Engineer: This site poses a mixed chemical problem: its helices expose oily side chains right beside charged ones, and a binder has to cover the former without stranding the latter away from water. The target is an enolase N-terminal domain-containing protein from Vibrio, and the binder is a nanobody.

Target: MALIKAVTAKKGTDSKGDETIIAIVTLESGKSGRASPPPSFFNGLSEVERNDLVAKSIKTINELLNDKIMSLDSFQQEKIDNELISTDDLDKESVLAKISVLTVSLANARAAANEKNIPLYEHIASLSRSHIKIRD

Starting nanobody: QVQLQESGGGLVQAGGSLRLSCAASGRTFSIFVMAWFRQTPGKEREFVAAIGDTSTLTLYADSVKGRLTISRGNAKNTVSLQMNVLKPDDTAVYYCAAIVMTDDEDYTYWGQGTQVTVSS

Computed backbone of the complex, before any changes:
Amino acid sequence: MALIKAVTAKKGTDSKGDETIIAIVTLESGKSGRASPPPSFFNGLSEVERNDLVAKSIKTINELLNDKIMSLDSFQQEKIDNELISTDDLDKESVLAKISVLTVSLANARAAANEKNIPLYEHIASLSRSHIKIRD
Amino acid sequence: QVQLQESGGGLVQAGGSLRLSCAASGRTFSIFVMAWFRQTPGKEREFVAAIGDTSTLTLYADSVKGRLTISRGNAKNTVSLQMNVLKPDDTAVYYCAAIVMTDDEDYTYWGQGTQVTVSS
């Protein structure tokens, strides 16, 4: 088991110098994983819209998503993803939901691989053998 | 280190359907997310849909929700986009993308694109 102790986010800067988020999944062991959303997911937003989205995403991760998945088993990525995508308190129609959910999913995968002390690609490969397909 | 090849584009009348496909080759075992983006002249590539490694995580742009369905092949190296009730506004070059995760960094790899043209 690899119980999630906390899910947090902070502001960062991408390679173009634009604001982004850094999500961190920390396990009870102290191991962690971090991720940022792909830069192209911000395409079409003004600087003001992007900065607002970044601030709202950080708040969403630190408060809502943390509460949804803390104490769950990081190794069970499918269950984590299901909890993240089924969060009814988010505006599921917004880029906010998409950025927040995706970034935490990525961070969890890294945390789990770190806990297992294996390369990330090996952990990702193991997930492919035990998935349940859920549609939007 | 990942190469992507799209297929399935073409000309279709409004209200029609197309199915786009994308196959990944190379070091595909690190692909965590596969996605579709689209681009019209003079604009940046816009997000269309993404699907996670577990396939539980499916995400859609608001403009296409309900009309387009993303799916991922059993080996996780392929992604498809079923496009229904197509509108002229859906005319664009559609790009497959793969988000490759390493222990330290993420990389996005892109296909060369496939044209979708929806005539009125």

How do they meet?

Analyst: Every structure and effect on binding here is a computed estimate, plausible but unmeasured. The nanobody's CDR1 loop lies against target L106, Y121 and I124, CDR2 around target D81, and CDR3 around target R110 and L120. Its framework covers target S40, F41 and N43. Each step mutates the working design, meaning the best so far.

Engineer: What does F32W/D53G/T108A do?

Analyst: It ranks far worse than the start. Binder F32 originally rests on target S105, L106, A109 and I124, binder D53 hydrogen-bonds to target S128, and binder T108 grazes target P38. The mutant cannot be placed reliably, so there are no new contacts to show which mutation is responsible.

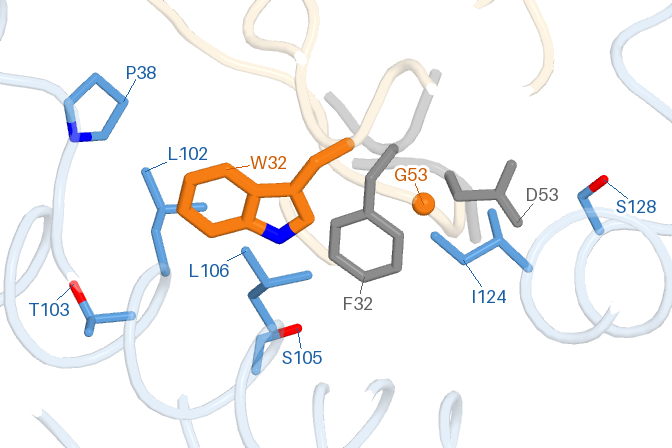
F32W and D53G near target L106, I124 and S128, with old side chains gray, new ones orange and target residues blue. Each close-up shows one of several predicted models, with close polar atoms joined by dashes; a bond that most other predictions lack is treated as absent in the text.

Engineer: And T58Y, in CDR2?

Analyst: Computed binding goes down. The threonine only brushes target I85, while tyrosine settles against it, but neighboring binder L57 loses target L102. The ring may gain its contact at the expense of the surrounding fit.

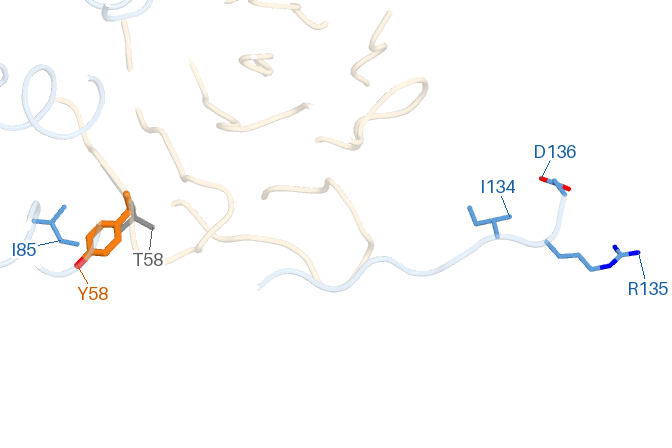
T58Y beside target I85.

Engineer: What about D106N, in CDR3?

Analyst: Predicted affinity is about the same, so the starting design stays. The aspartate's salt bridge to target R110 gives way to hydrogen bonds with that arginine and the backbone of target S36. Binder D103 also gains a backbone hydrogen bond to the arginine. Neutral polar contacts can apparently stand in for the charge.

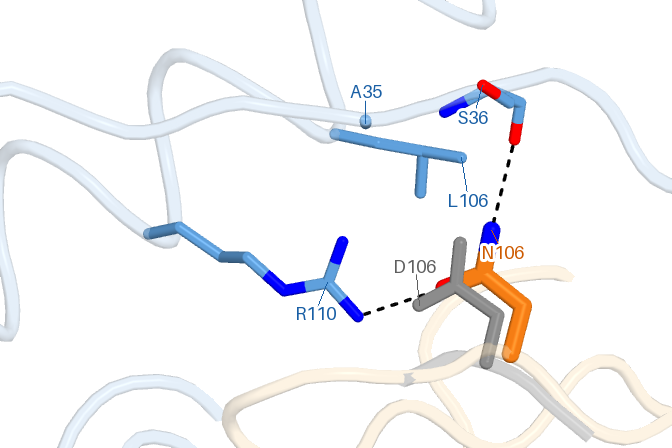
D106N with target S36 and R110.

Engineer: How does T56V fare?

Analyst: It ranks better and becomes the working design. This CDR2 threonine lies against target D81 and N82; valine keeps both and adds target E78. The swap replaces a hydroxyl with a methyl at nearly the same size. That hydroxyl has no evident hydrogen-bond partner on the target, so a nonpolar group is probably easier to bury.

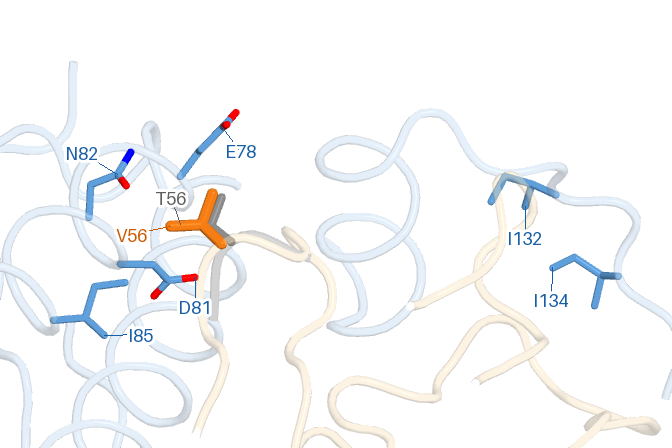
T56V with target E78, D81 and N82.

Engineer: Does R27K change anything?

Analyst: It scores level with the working design and is not kept. Neither arginine nor lysine at this CDR1 position makes lasting contact with the target. Binder L57 picks up target V101, to no apparent benefit.

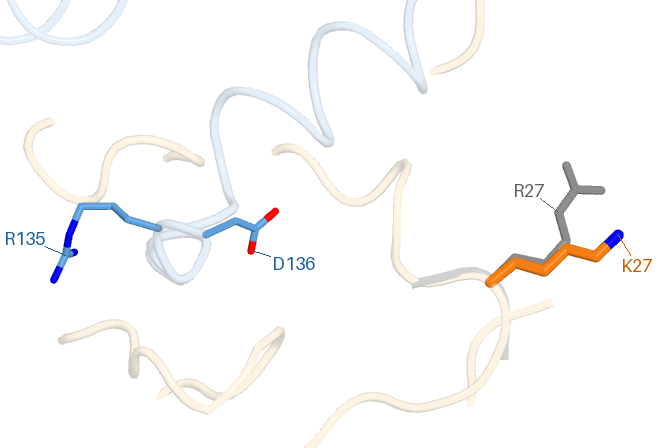
R27K with target R135 and D136.

Engineer: What comes of F29L/F32W/L59G?

Analyst: Computed binding drops steeply. Beforehand, binder F29 covers target Y121, binder F32 the patch around target L106, and binder L59 target K98 and L102. Afterward, no dependable arrangement emerges. Sharing F32W with the first step makes tryptophan's bulk a suspect, but neither step isolates it.

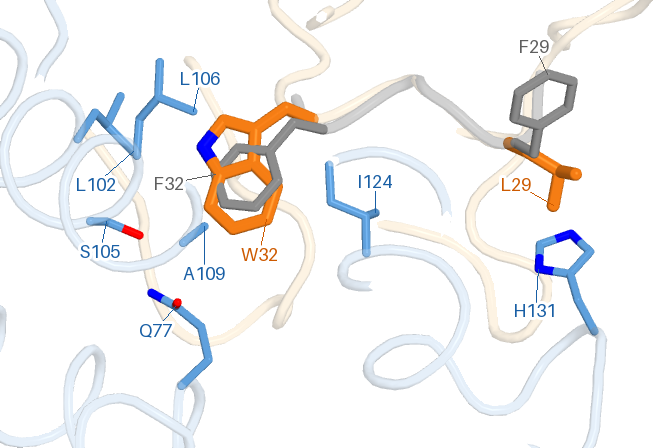
F32W and F29L with target S105, L106 and I124.

Engineer: And M101D, in CDR3?

Analyst: It is predicted to bind far more weakly. Methionine lies across target L106, R110 and L120. Aspartate forms a salt bridge with the arginine and still meets L120, but gives up L106. Binder T102 and D103 also lose their hydrogen bonds to target R110 and L120, respectively. The new charge pair seems a poor exchange for a long nonpolar side chain that helps seat the loop.

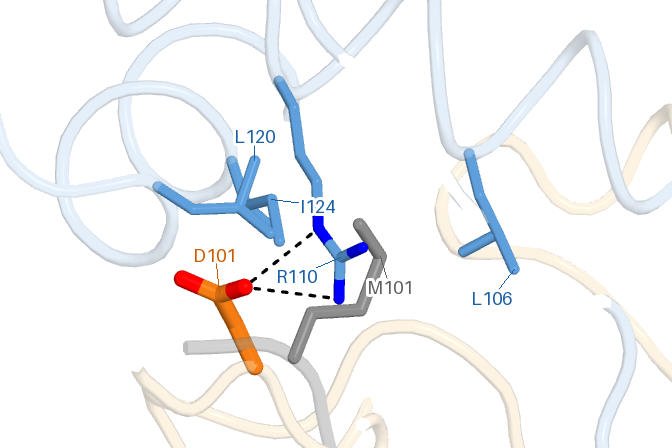
M101D among target L106, R110 and L120.

Engineer: How about D106W?

Analyst: It scores below the working design. Tryptophan spreads over target S36, P37, P38 and L106 and hydrogen-bonds to the S36 backbone. However, the salt bridge to target R110 disappears, as does binder D103's bond to the target L120 backbone. Asparagine retains the arginine and holds its rank, which suggests that this polar link matters more than extra covered surface.

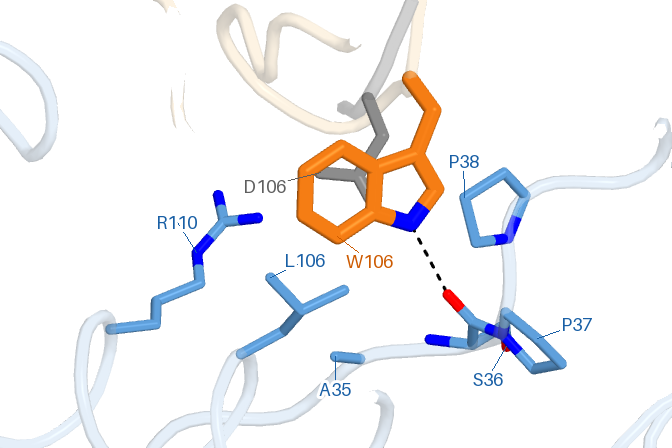
D106W with target S36, P37, P38 and R110.

Engineer: What happens with D53I, in CDR2?

Analyst: Predicted affinity is higher, and the mutation joins T56V in the working design. By this stage the aspartate only skims target I124, L127 and S128, whereas isoleucine nestles against target L106 and I124. Binder L57 gains target V101, though binder F32 and K76 lose target S105 and S128, respectively. A hydrocarbon side chain likely suits this oily patch better than a carboxylate, which is costly to strip of water.

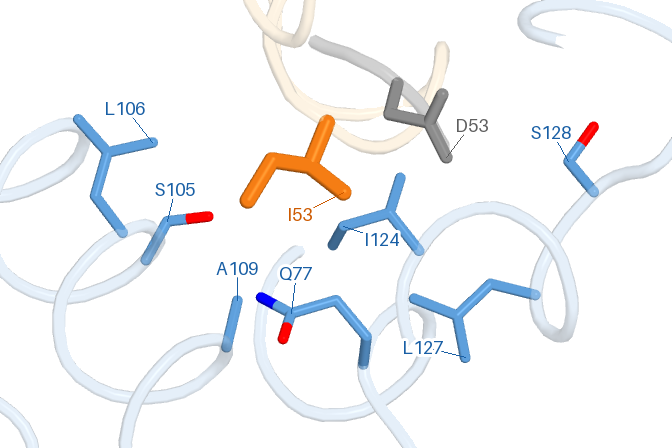
D53I with target L106, I124, L127 and S128.

Engineer: Where does I53E/T54N/T108S land?

Analyst: It ranks worse. Binder E53 leaves target L106 and I124 for L127 and hydrogen bonds with S128. Binder N54 preserves the threonine's bond to target D81 but loses target Q77, and binder residue 108 still just grazes target P38. Lost nonpolar packing is a plausible cause, though the mutations cannot be judged separately.

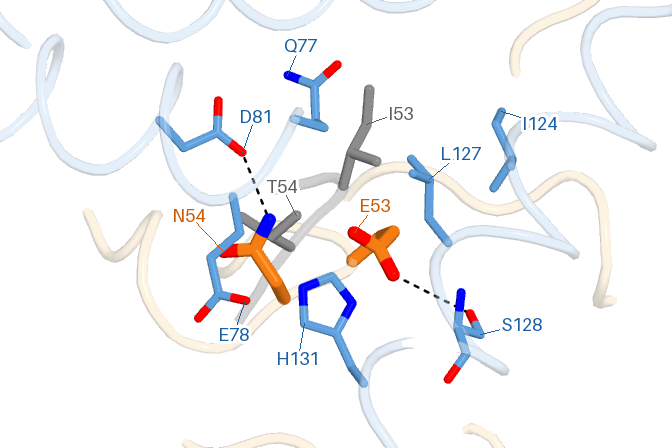
I53E and T54N with target D81, L127 and S128.

Engineer: And F29D/T54V/L59K?

Analyst: Predicted affinity is far lower. In the working design, F29 rests on target Y121, T54 hydrogen-bonds to target D81, and L59 leans on target K98. The mutations put charges at nonpolar positions and remove a bonding hydroxyl. Any of these could matter, and the modelled complex is too uncertain to tell.

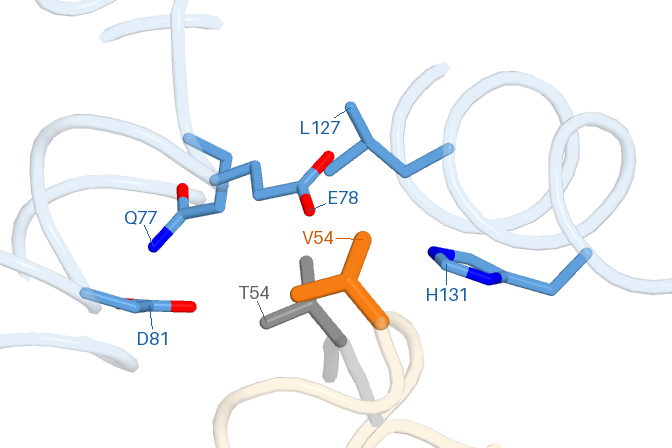
T54V with target Q77, E78 and D81.

Engineer: What does T58F/D103L/D106E give?

Analyst: It scores far below the working design. The nanobody shifts on the target, and its residue 58 still hardly reaches target I85. Binder L103 lacks the aspartate's bond to the target L120 backbone, while binder E106 and T102 no longer hold target R110. Keeping the negative charge at 106 evidently does not guarantee the salt bridge, although no single mutation can be blamed.

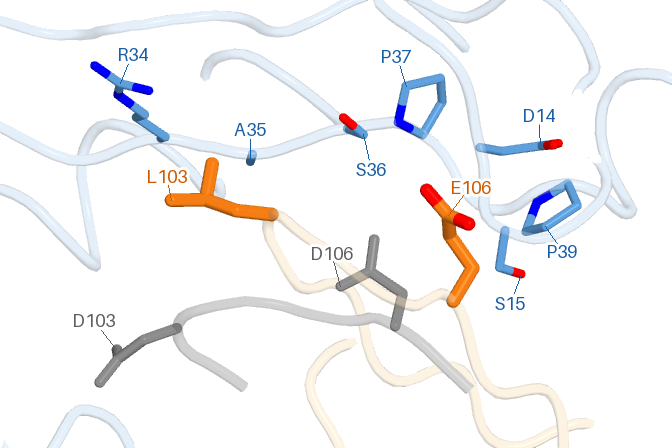
D106E and D103L near target S36 and P37, with the old binder laid onto the new pose.

Engineer: What about F32Y/G52T/D104N?

Analyst: Computed binding goes up, and all three enter the working design. Binder F32 at this point engages only target I124. Tyrosine also covers target S105, L106 and A109, and hydrogen-bonds to target Q77 and to both the side chain and backbone of S105. Binder T52 bonds to target D81 where glycine has no stable contact, and binder N104 newly brushes target R110. Binder I53 gains target L127 and S128. The added hydrogen bonds may explain the result, but the credit belongs to the set.

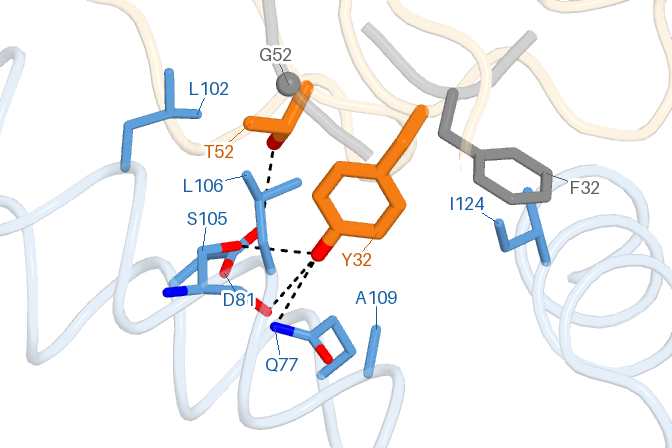
F32Y and G52T with target Q77, D81 and S105.

Engineer: How does I53Y do?

Analyst: It ranks far worse. Isoleucine sits against target I124, L127 and S128; tyrosine exchanges S128 for L106. Binder I31 gains contact with target Y121, I124 and A125, but binder Y32 loses its hydrogen bonds to target Q77 and S105. The two tyrosines probably compete for the same space.

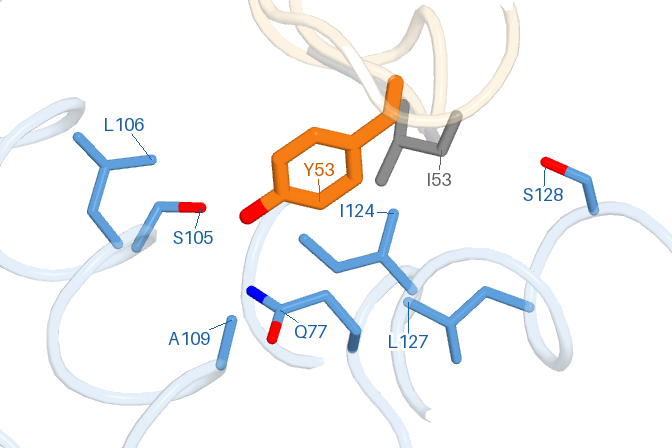
I53Y among target L106, I124 and L127.

Engineer: And Y32K?

Analyst: That mutant is predicted to bind much more weakly. Lysine still reaches target L106 and I124 but makes none of the tyrosine's hydrogen bonds. Binder T52 also loses its bond to target D81, and binder F47 its contact with target K98. A flexible, charged chain seems unable to replace a ring that supports the nearby interface.

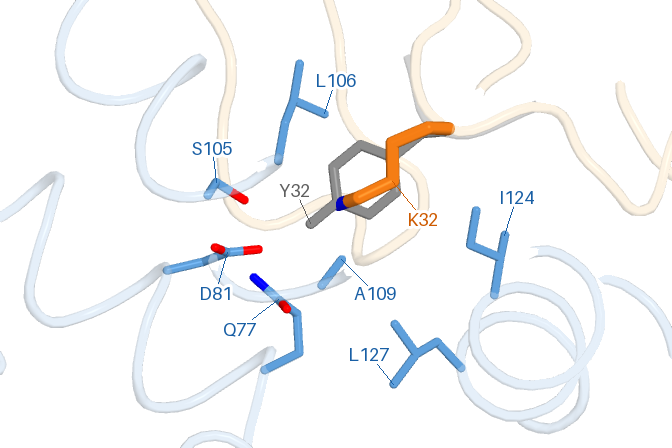
Y32K with target Q77, S105, L106 and I124.

Engineer: What follows from S30R, in CDR1?

Analyst: Computed binding is essentially unchanged, so serine stays. It lightly touches target Y121 and I124, while arginine lies along target A125 and S128 and hydrogen-bonds to the latter. Other contacts rearrange, with binder Y32 losing its packing against target S105, so gains and losses may cancel.

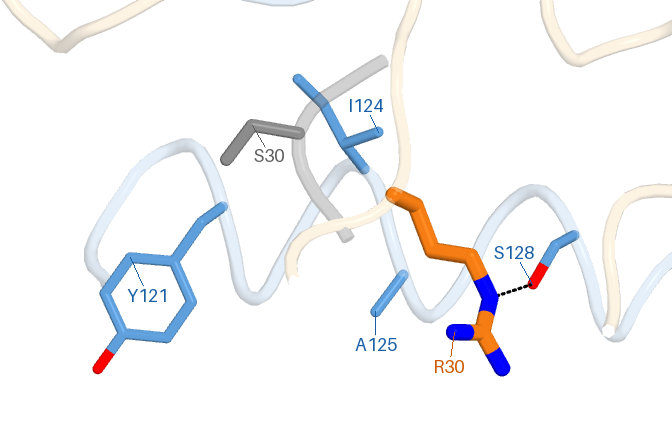
S30R with target Y121, A125 and S128.

Engineer: How about its neighbor, F29I?

Analyst: It ranks about the same and is not adopted. The phenylalanine now only skirts target Y121, I124 and A125. Isoleucine sits more snugly on Y121 and A125, but packing is lost between binder T54 and target D81, and between binder K76 and target S128. Either nonpolar side chain appears acceptable.

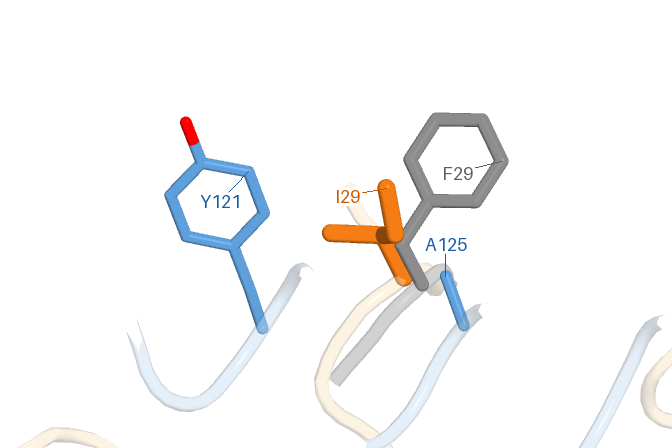
F29I beside target Y121 and A125.

Engineer: And L59K on its own?

Analyst: Predicted affinity is lower, so leucine stays in this CDR2 position. Lysine keeps its contacts with target A97 and K98 and adds V101, while binder L57 gains target L84 and L102. These contacts do not explain the decline; placing a positive charge beside target K98 is one possible cost.

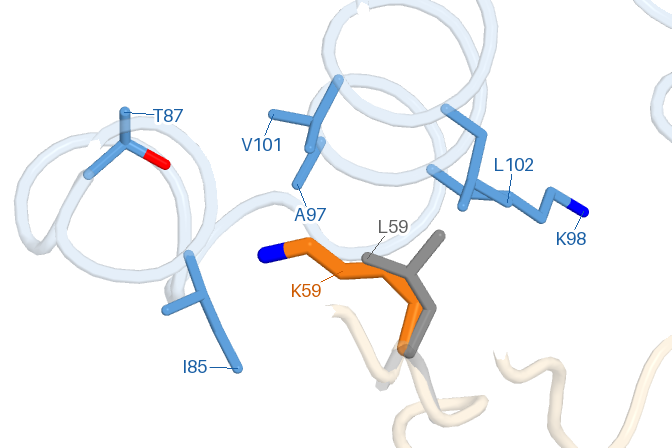
L59K with target A97, K98 and V101.

Engineer: Which design comes out best overall?

Analyst: The one carrying F32Y/G52T/D53I/T56V/D104N. It ranks far better than the start, and its interface is predicted with confidence.

Final nanobody: QVQLQESGGGLVQAGGSLRLSCAASGRTFSIYVMAWFRQTPGKEREFVAAITITSVLTLYADSVKGRLTISRGNAKNTVSLQMNVLKPDDTAVYYCAAIVMTDNEDYTYWGQGTQVTVSS

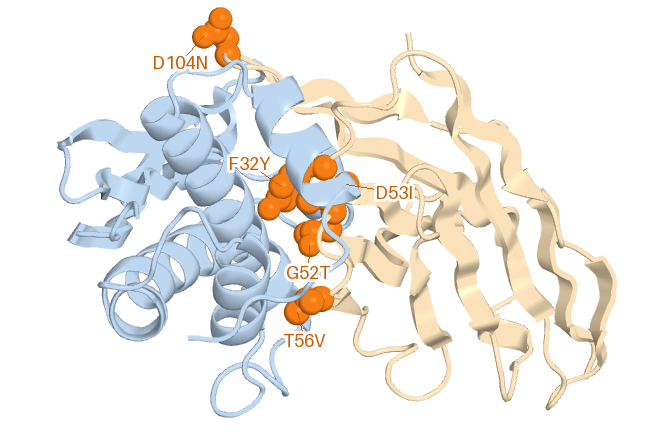
The whole final complex, with the target pale blue, the binder pale orange and side chains that differ from the start as orange spheres.

Engineer: So what does this target want from a binder?

Analyst: The predictions favor well-fitted nonpolar side chains over target L106, L120 and I124, bordered by hydrogen bonds. At binder position 32, tyrosine offers both, covering the patch while bonding to target Q77 and S105. Next to it, binder position 53 does best with medium-sized, nonpolar isoleucine. Around target D81, the favored design uses the hydroxyls of binder T52 and T54 for bonding and binder V56 for packing.

In CDR3, the predictions favor methionine at 101, an aspartate at 103 reaching the target L120 backbone, and aspartate or asparagine at 106 to engage target R110. Binder framework residues F37, F47 and W110 cover target S40 and F41, though no step tests them. Binder positions 27, 29 and 30 tolerate the single mutations tried.

The changes to avoid, by these predictions, are lysine at binder 32 or 59, aspartate at 101, and large rings at 53, 58 or 106. Tryptophan at 32 remains suspect. Added contact at one position is expected to help little if it costs the hydrogen bonds nearby.